# Nanobody replacements against an NAD(P)-binding domain

The target is an NAD(P)-binding domain-containing protein from Sporidiobolaceae.

Target sequence: MSLPRLVIVGGSGRVAVKFTHTASSHFAIDSLVRNKDHFDAISKAGATPKLLSLEDASVEELARDFNGADAVLFAAGAGGKGGKERTVKVDQDGAIKVFDALESLSGPKPYLVLVGALDTRDLSKPAPAHYTEEDKEASKKAHDAIGAYYDAKLVADQNLSKRTSFPWTVLRPGHLLDDSAKGRVELGVTHMGGVTRDDVASTLLALFRLSPEQREQVRGRALDLVQGSDRDMPVDEAVKQALGSGESSL

Starting nanobody, numbered sequentially: QVQLQESGGGLVQAGGSLRLSCTVSGRTFDNLVLGWFRQAAGKGREFVAAMIAPFGSTYHTDSVKGRFTISKDSAKNTMYLQMNSLKPEDTAVYYCAHIEYFDFDNLDAGDVNWGQGTQVTVSS

Predicted starting complex, target first:
Amino acid sequence: MSLPRLVIVGGSGRVAVKFTHTASSHFAIDSLVRNKDHFDAISKAGATPKLLSLEDASVEELARDFNGADAVLFAAGAGGKGGKERTVKVDQDGAIKVFDALESLSGPKPYLVLVGALDTRDLSKPAPAHYTEEDKEASKKAHDAIGAYYDAKLVADQNLSKRTSFPWTVLRPGHLLDDSAKGRVELGVTHMGGVTRDDVASTLLALFRLSPEQREQVRGRALDLVQGSDRDMPVDEAVKQALGSGESSL
Amino acid sequence: QVQLQESGGGLVQAGGSLRLSCTVSGRTFDNLVLGWFRQAAGKGREFVAAMIAPFGSTYHTDSVKGRFTISKDSAKNTMYLQMNSLKPEDTAVYYCAHIEYFDFDNLDAGDVNWGQGTQVTVSS
Repeated sequence: MSLPRLVIVGGSGRVAVKFTHTASSHFAIDSLVRNKDHFDAISKAGATPKLLSLEDASVEELARDFNGADAVLFAAGAGGKGGKERTVKVDQDGAIKVFDALESLSGPKPYLVLVGALDTRDLSKPAPAHYTEEDKEASKKAHDAIGAYYDAKLVADQNLSKRTSFPWTVLRPGHLLDDSAKGRVELGVTHMGGVTRDDVASTLLALFRLSPEQREQVRGRALDLVQGSDRDMPVDEAVKQALGSGESSL
Repeated sequence: QVQLQESGGGLVQAGGSLRLSCTVSGRTFDNLVLGWFRQAAGKGREFVAAMIAPFGSTYHTDSVKGRFTISKDSAKNTMYLQMNSLKPEDTAVYYCAHIEYFDFDNLDAGDVNWGQGTQVTVSS
């Protein structure tokens, strides 16, 4: 009768709260947040809130929160107010701290999903071979506009890519849309595009509900998530197709 | 460095409309994240709307959704805020902004470069 336990790092974000609503019937969720003002919304979504400042938390504190968990969702972001400096402390260093905490566990390791971003890449290298000229132009404009955001995500992704001691997947949504859920997505190695927050939440749930055998097929991979093309399919079908493809945007 | 010039503020009766304009120079308009903030007397600046010009994506705070619309004319390097169904609580100095860091999930901005502001006053 007990649900598997899932811990959310950065549980107050809009995607994280939407995930909590849809996931709370499948997981016992502990939601780590920086500010008590979010406790009521998190509780109403079906999770147990806990106060934790990722900036200030030690590896040991995080390890205690993760101990015995079946899964961890990293959905933390700096927010805008701290600017570039806080982005490094939260999106980069905070993520790495979570990875260190997971690595330090002596018992069974939870499955980590890291929420990254579509088109997180080293610009000194050629654009991905599948990018059209339209993709390359959109990529260049986006990195010009918000390069510091991408840089922090890249450092976190590169650090995680070297870790083999726990199972993990990076989900890379495109730009977030304010629309209602569409129920259909493209998942894997994609073009530039956007996706609704509800569809990100549904995809996260589908990943966390994979069997251990299925998780091995996405272990160590980064998966782009977009919608709006002929390649869109129902979320569960998109996840199954991604399992078989072996593709990674890392 | 991005330079911002607001215009279009003024006095309007409740229920009325205004359109704010922001002319942008110094960088390529379509490579920016741009927005509108406002500051009522005695309060901090608050987010109103933003646009990711490269994607054409727009975002509005809940209190103005359905009433305010952010838009652009890239040929004129101009961003607009169309404000309809104005209420006395919309009275504020409105700032055009270049946003160097935007949290697209939570609609929160940092490293903001401000224009000088334009006063909007909504009489009851």

All structures and binding effects here are model predictions, so experiments might show something different.

## 1. P54V

Nanobody P54, in CDR2, rests against K141 on a target helix. What does valine do here?

Prediction: The replacement is predicted to improve binding and enters the working design. V54 keeps the K141 contact and adds target A138. Its branched, nonpolar side chain probably covers more of the helix face.

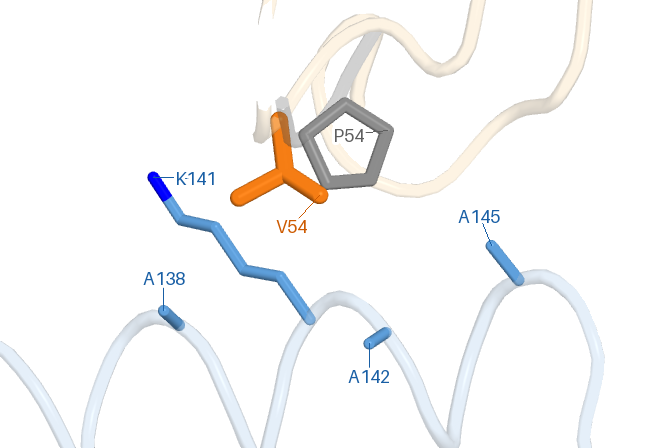
P54V (old side chain gray, new orange) beside target A138, K141 and A142 (blue). Here and below, any dashes link polar atoms that lie close in one sampled model; some don't hold up in repeat predictions, and the text doesn't count them.

## 2. Y101M

In CDR3, Y101 lies against target G79, G80 and T87. How does methionine compare?

Prediction: This variant is predicted to be neutral, and Y101 stays. M101 touches target G80, G83, K84 and T87, suggesting that a long, flexible chain can stand in for the ring.

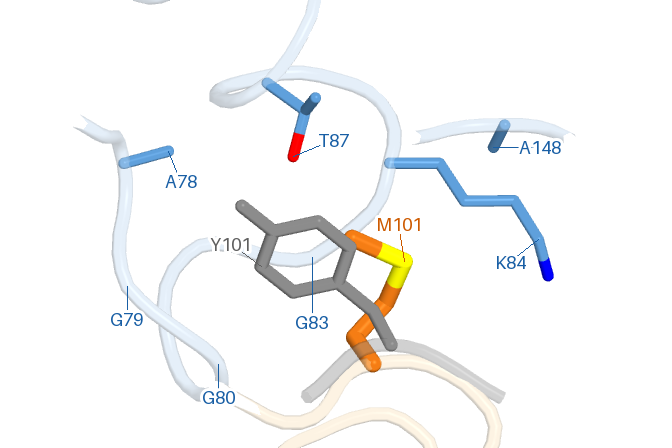
Y101M with target G79, G80, G83, K84 and T87.

## 3. Y59F and N106S

Y59 in CDR2 hydrogen-bonds to the backbone of target L176, and N106 in CDR3 to that of target R14. What follows from replacing both?

Prediction: The pair gives a predicted loss and is dropped. Both bonds disappear: F59 only grazes target L176, D178 and R197, and S106 hardly meets R14 and G79. Either missing bond could be responsible.

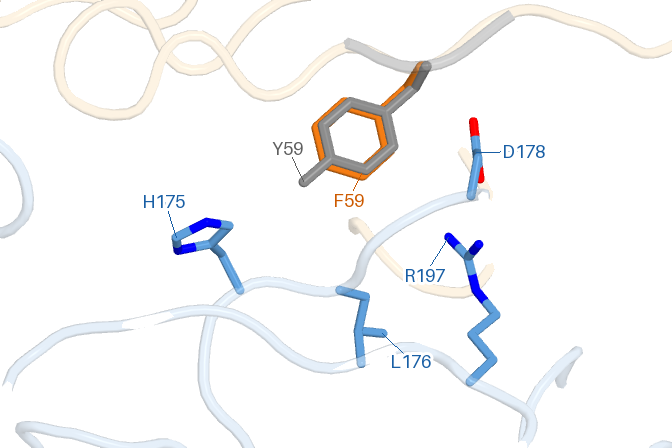
Y59F with target H175, L176, D178 and R197.

## 4. Y101S

Y101 still contacts target G79, G80 and T87. What happens with serine?

Prediction: A large predicted loss leaves the working design unchanged. S101 just brushes target K84, the nanobody shifts, and its N106 and L107 lose their contacts with target R14. Serine is probably too short to support CDR3 here.

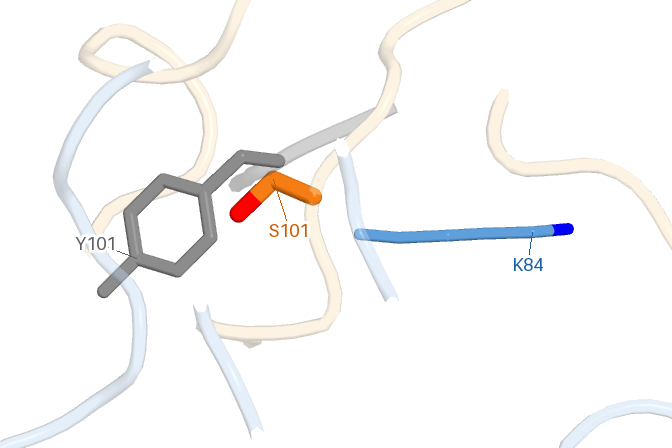
Y101S near target K84, with the two designs superimposed.

## 5. I52F

I52, in CDR2, has no consistent contact with the target. What is the effect of phenylalanine?

Prediction: I52F is predicted to be beneficial and joins P54V in the working design. The ring packs against target A142, I146 and H175, apparently reaching a largely nonpolar patch that isoleucine leaves uncovered.

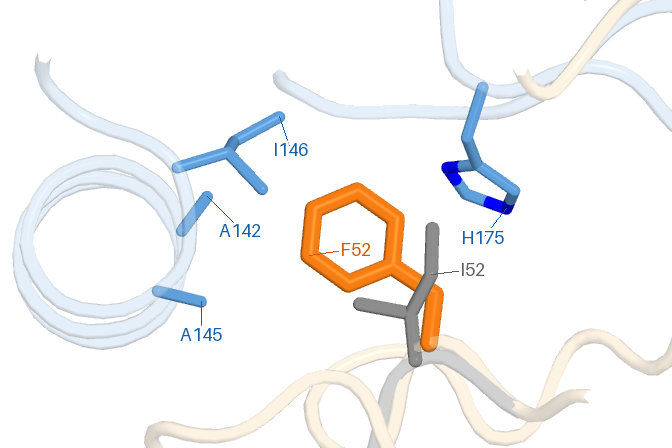
I52F with target A142, A145, I146 and H175.

## 6. Y59F

Y59 bonds to the backbone of target L176. How does the working design respond to phenylalanine as a single replacement?

Prediction: Y59F is predicted to impair binding severely, so tyrosine stays. F59 makes only glancing contact with target L176, D178 and R197. Since only a hydroxyl is removed, its hydrogen bond is the likely reason. This replacement could account for the loss in variant 3, although that variant has a different background.

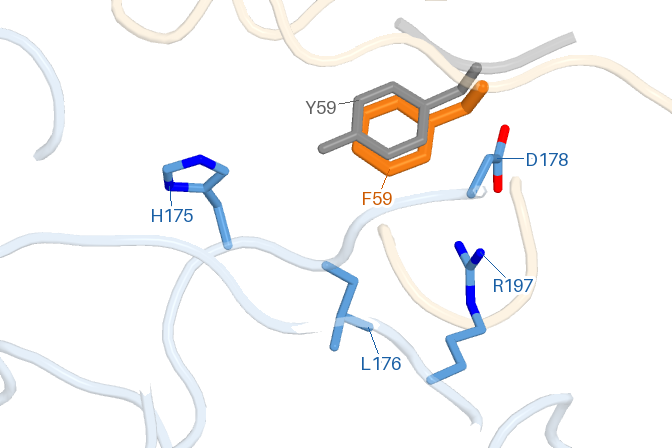
Y59F beside target L176, D178 and R197.

## 7. F52Y and L107G

F52 sits on target A142, I146 and H175, while L107 in CDR3 leans on target R14. How do tyrosine and glycine fare together?

Prediction: The combination is predicted to be deleterious and is set aside. Y52 packs against target A142, A145 and I146 and hydrogen-bonds to Y150, but G107 makes no lasting contact. The nanobody shifts, and its Y59 loses the bond to target L176. The new bond apparently fails to offset these losses, which cannot be assigned to either replacement alone.

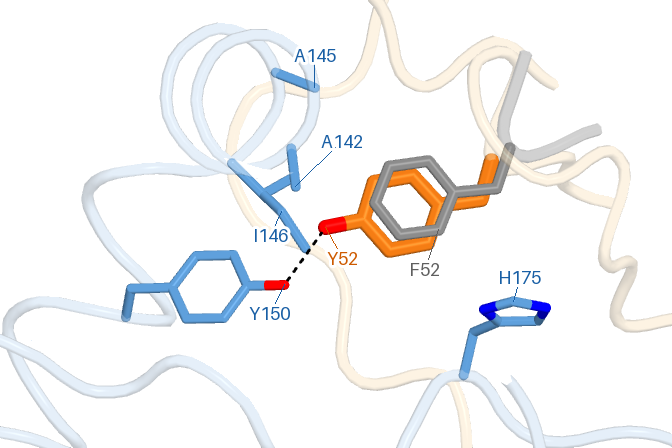
F52Y with target A142, A145, I146, Y150 and H175.

## 8. Y101S and D105Q

Y101 now touches target G83, K84 and A148. D105, also in CDR3, hydrogen-bonds to the backbone of target R14 and V15 and forms a salt bridge with R197. What do serine and glutamine bring?

Prediction: The variant shows a large predicted loss and is discarded. No reliable binding arrangement emerges, so new contacts cannot be read. Removing the charge at 105 may hurt, but Y101S is already costly alone in variant 4.

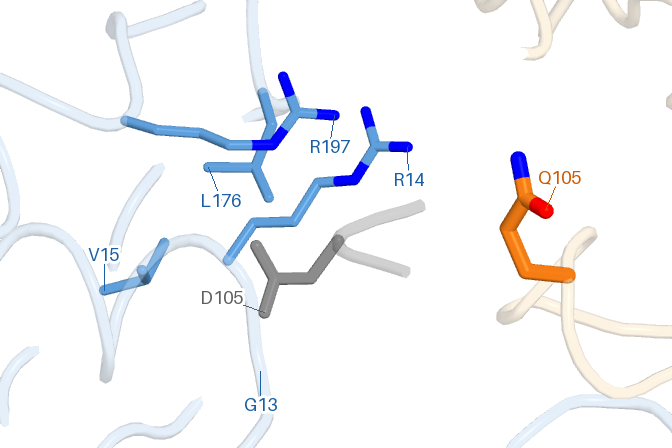
D105Q by target R14, V15, L176 and R197, with the two designs superimposed.

## 9. Y101R

With Y101 against target G83, K84 and A148, what difference does arginine make?

Prediction: The replacement is predicted to be neutral, and the working design keeps tyrosine. R101 packs on target K84 and hydrogen-bonds to the backbone of G79 and K81. As with methionine, a long chain seems to make up for the ring without surpassing it.

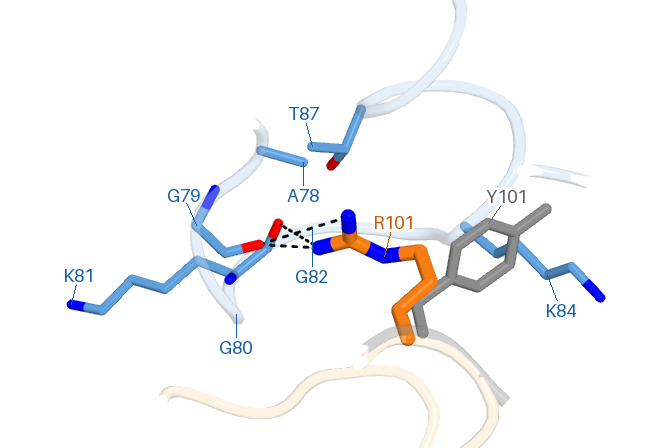
Y101R with target G79, G80, K81 and K84.

## 10. N31S and Y101Q

N31 in CDR1 touches target K141 and hydrogen-bonds to D144, and Y101 contacts target G83, K84 and A148. What results from serine and glutamine at these sites?

Prediction: Together they give a predicted gain, and both enter the working design. S31 forms a backbone-to-backbone hydrogen bond with target A145. Q101 packs against target G80, G83 and K84 and hydrogen-bonds to T87. Framework K65 gains a salt bridge with target D178, while nanobody D30 loses one with K141.

Glutamine plausibly combines reach with a well-placed polar tip, and the smaller serine may let CDR1 approach the helix. Neither is tested alone, so the credit belongs to the pair.

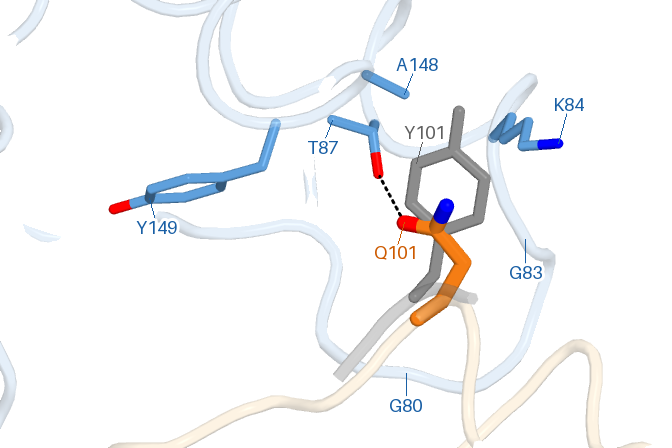
Y101Q with target G80, G83, K84 and T87.

## 11. F52N

F52 covers target A142, I146 and H175. How does asparagine perform there?

Prediction: F52N is predicted to be strongly deleterious, so F52 remains. N52 has no persistent contact, and nanobody R27, S31 and V54 lose contacts with target D144, A145 and A138, respectively. A small polar group probably cannot fill the patch, and the ring may also steady its neighbors.

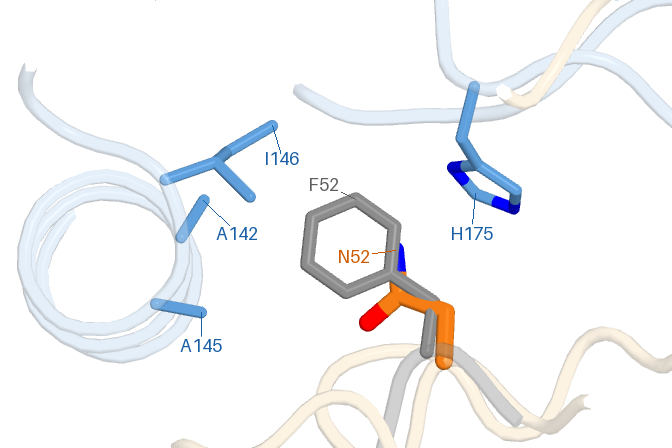
F52N with target A142, A145, I146 and H175.

## 12. F55T and L107Y

F55 in CDR2 packs against target A142, H175 and M192, and L107 against target R14. What if they become threonine and tyrosine?

Prediction: The pair is predicted to impair binding greatly and is not kept. T55 has no stable contact, Y107 scarcely reaches R14, and the nanobody moves, losing the bond from its D105 backbone to target R197. Lost aromatic packing at 55, added bulk at 107, or both could explain this.

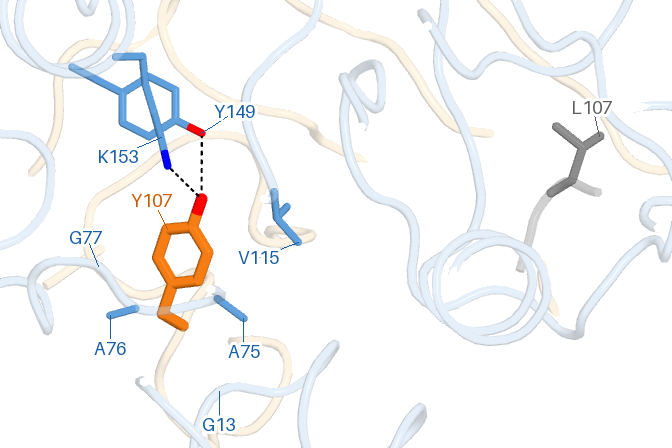
L107Y near target G13, A76, G77 and Y149, with the two designs superimposed.

## 13. D103I

D103 in CDR3 lies against target G79. What does isoleucine change?

Prediction: The result is a large predicted loss, and aspartate stays. The variant has no dependable position on the target. The modest G79 contact does not explain so large an effect, though aspartate may help shape CDR3.

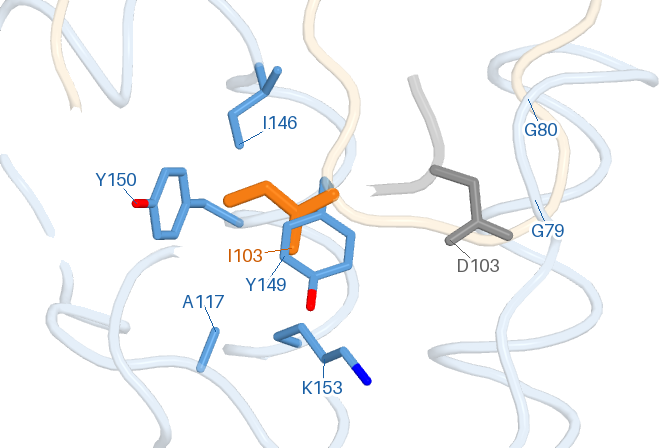
D103I near target G79, G80, I146 and Y149, with the two designs superimposed.

## 14. D105I

D105 bonds to the backbone of target R14 and V15, packs against those residues and L176, and pairs with R197. What is the effect of isoleucine?

Prediction: Binding is predicted to be heavily impaired, and D105 is retained. I105 still packs against V15 and L176, but the hydrogen bonds and salt bridge vanish. Backbone NH groups at the start of a helix and a nearby arginine suit a carboxylate, which a nonpolar chain probably cannot replace.

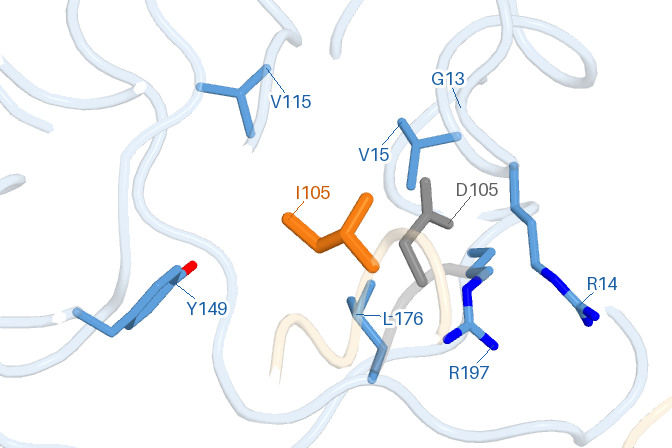
D105I with target R14, V15, L176 and R197.

## What the predictions favor

The best design is variant 10, carrying N31S, I52F, P54V and Y101Q. It shows a large predicted gain over the start, with a confidently modelled interface.

Final sequence: QVQLQESGGGLVQAGGSLRLSCTVSGRTFDSLVLGWFRQAAGKGREFVAAMFAVFGSTYHTDSVKGRFTISKDSAKNTMYLQMNSLKPEDTAVYYCAHIEQFDFDNLDAGDVNWGQGTQVTVSS

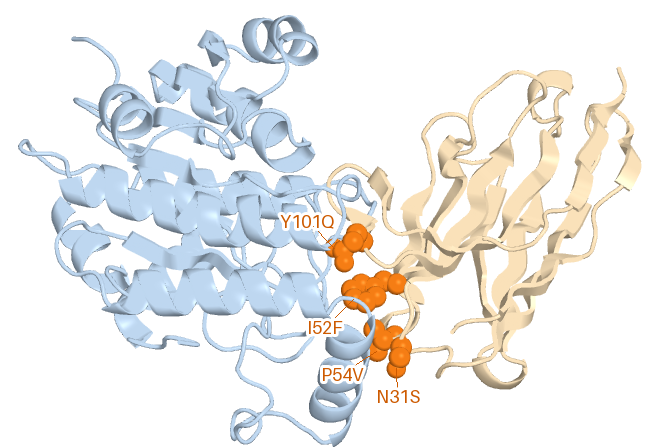
The final complex, with the target pale blue, the nanobody pale orange and the replaced side chains as orange spheres.

In CDR2, the predictions favor nonpolar packing: phenylalanine at 52 against target A142, I146 and H175, and valine at 54 along A138, K141 and A142. F55 extends this surface to target M192, though it is never tested alone. Position 59 calls for tyrosine, whose hydroxyl reaches the target L176 backbone.

In CDR3, they favor aspartate at 105, facing target R14, V15 and R197, and aspartate at 103 for less clear reasons. Position 101 accepts several long or large side chains beside the target's glycine-rich loop around G80, with glutamine favored in combination with S31 in CDR1. N106 and L107 contact target R14 and are reasonable to keep, although their individual contributions remain unresolved.

The predictions argue against serine at 101, asparagine at 52, removing the hydroxyl at 59, and isoleucine in place of the aspartate at 103 or 105.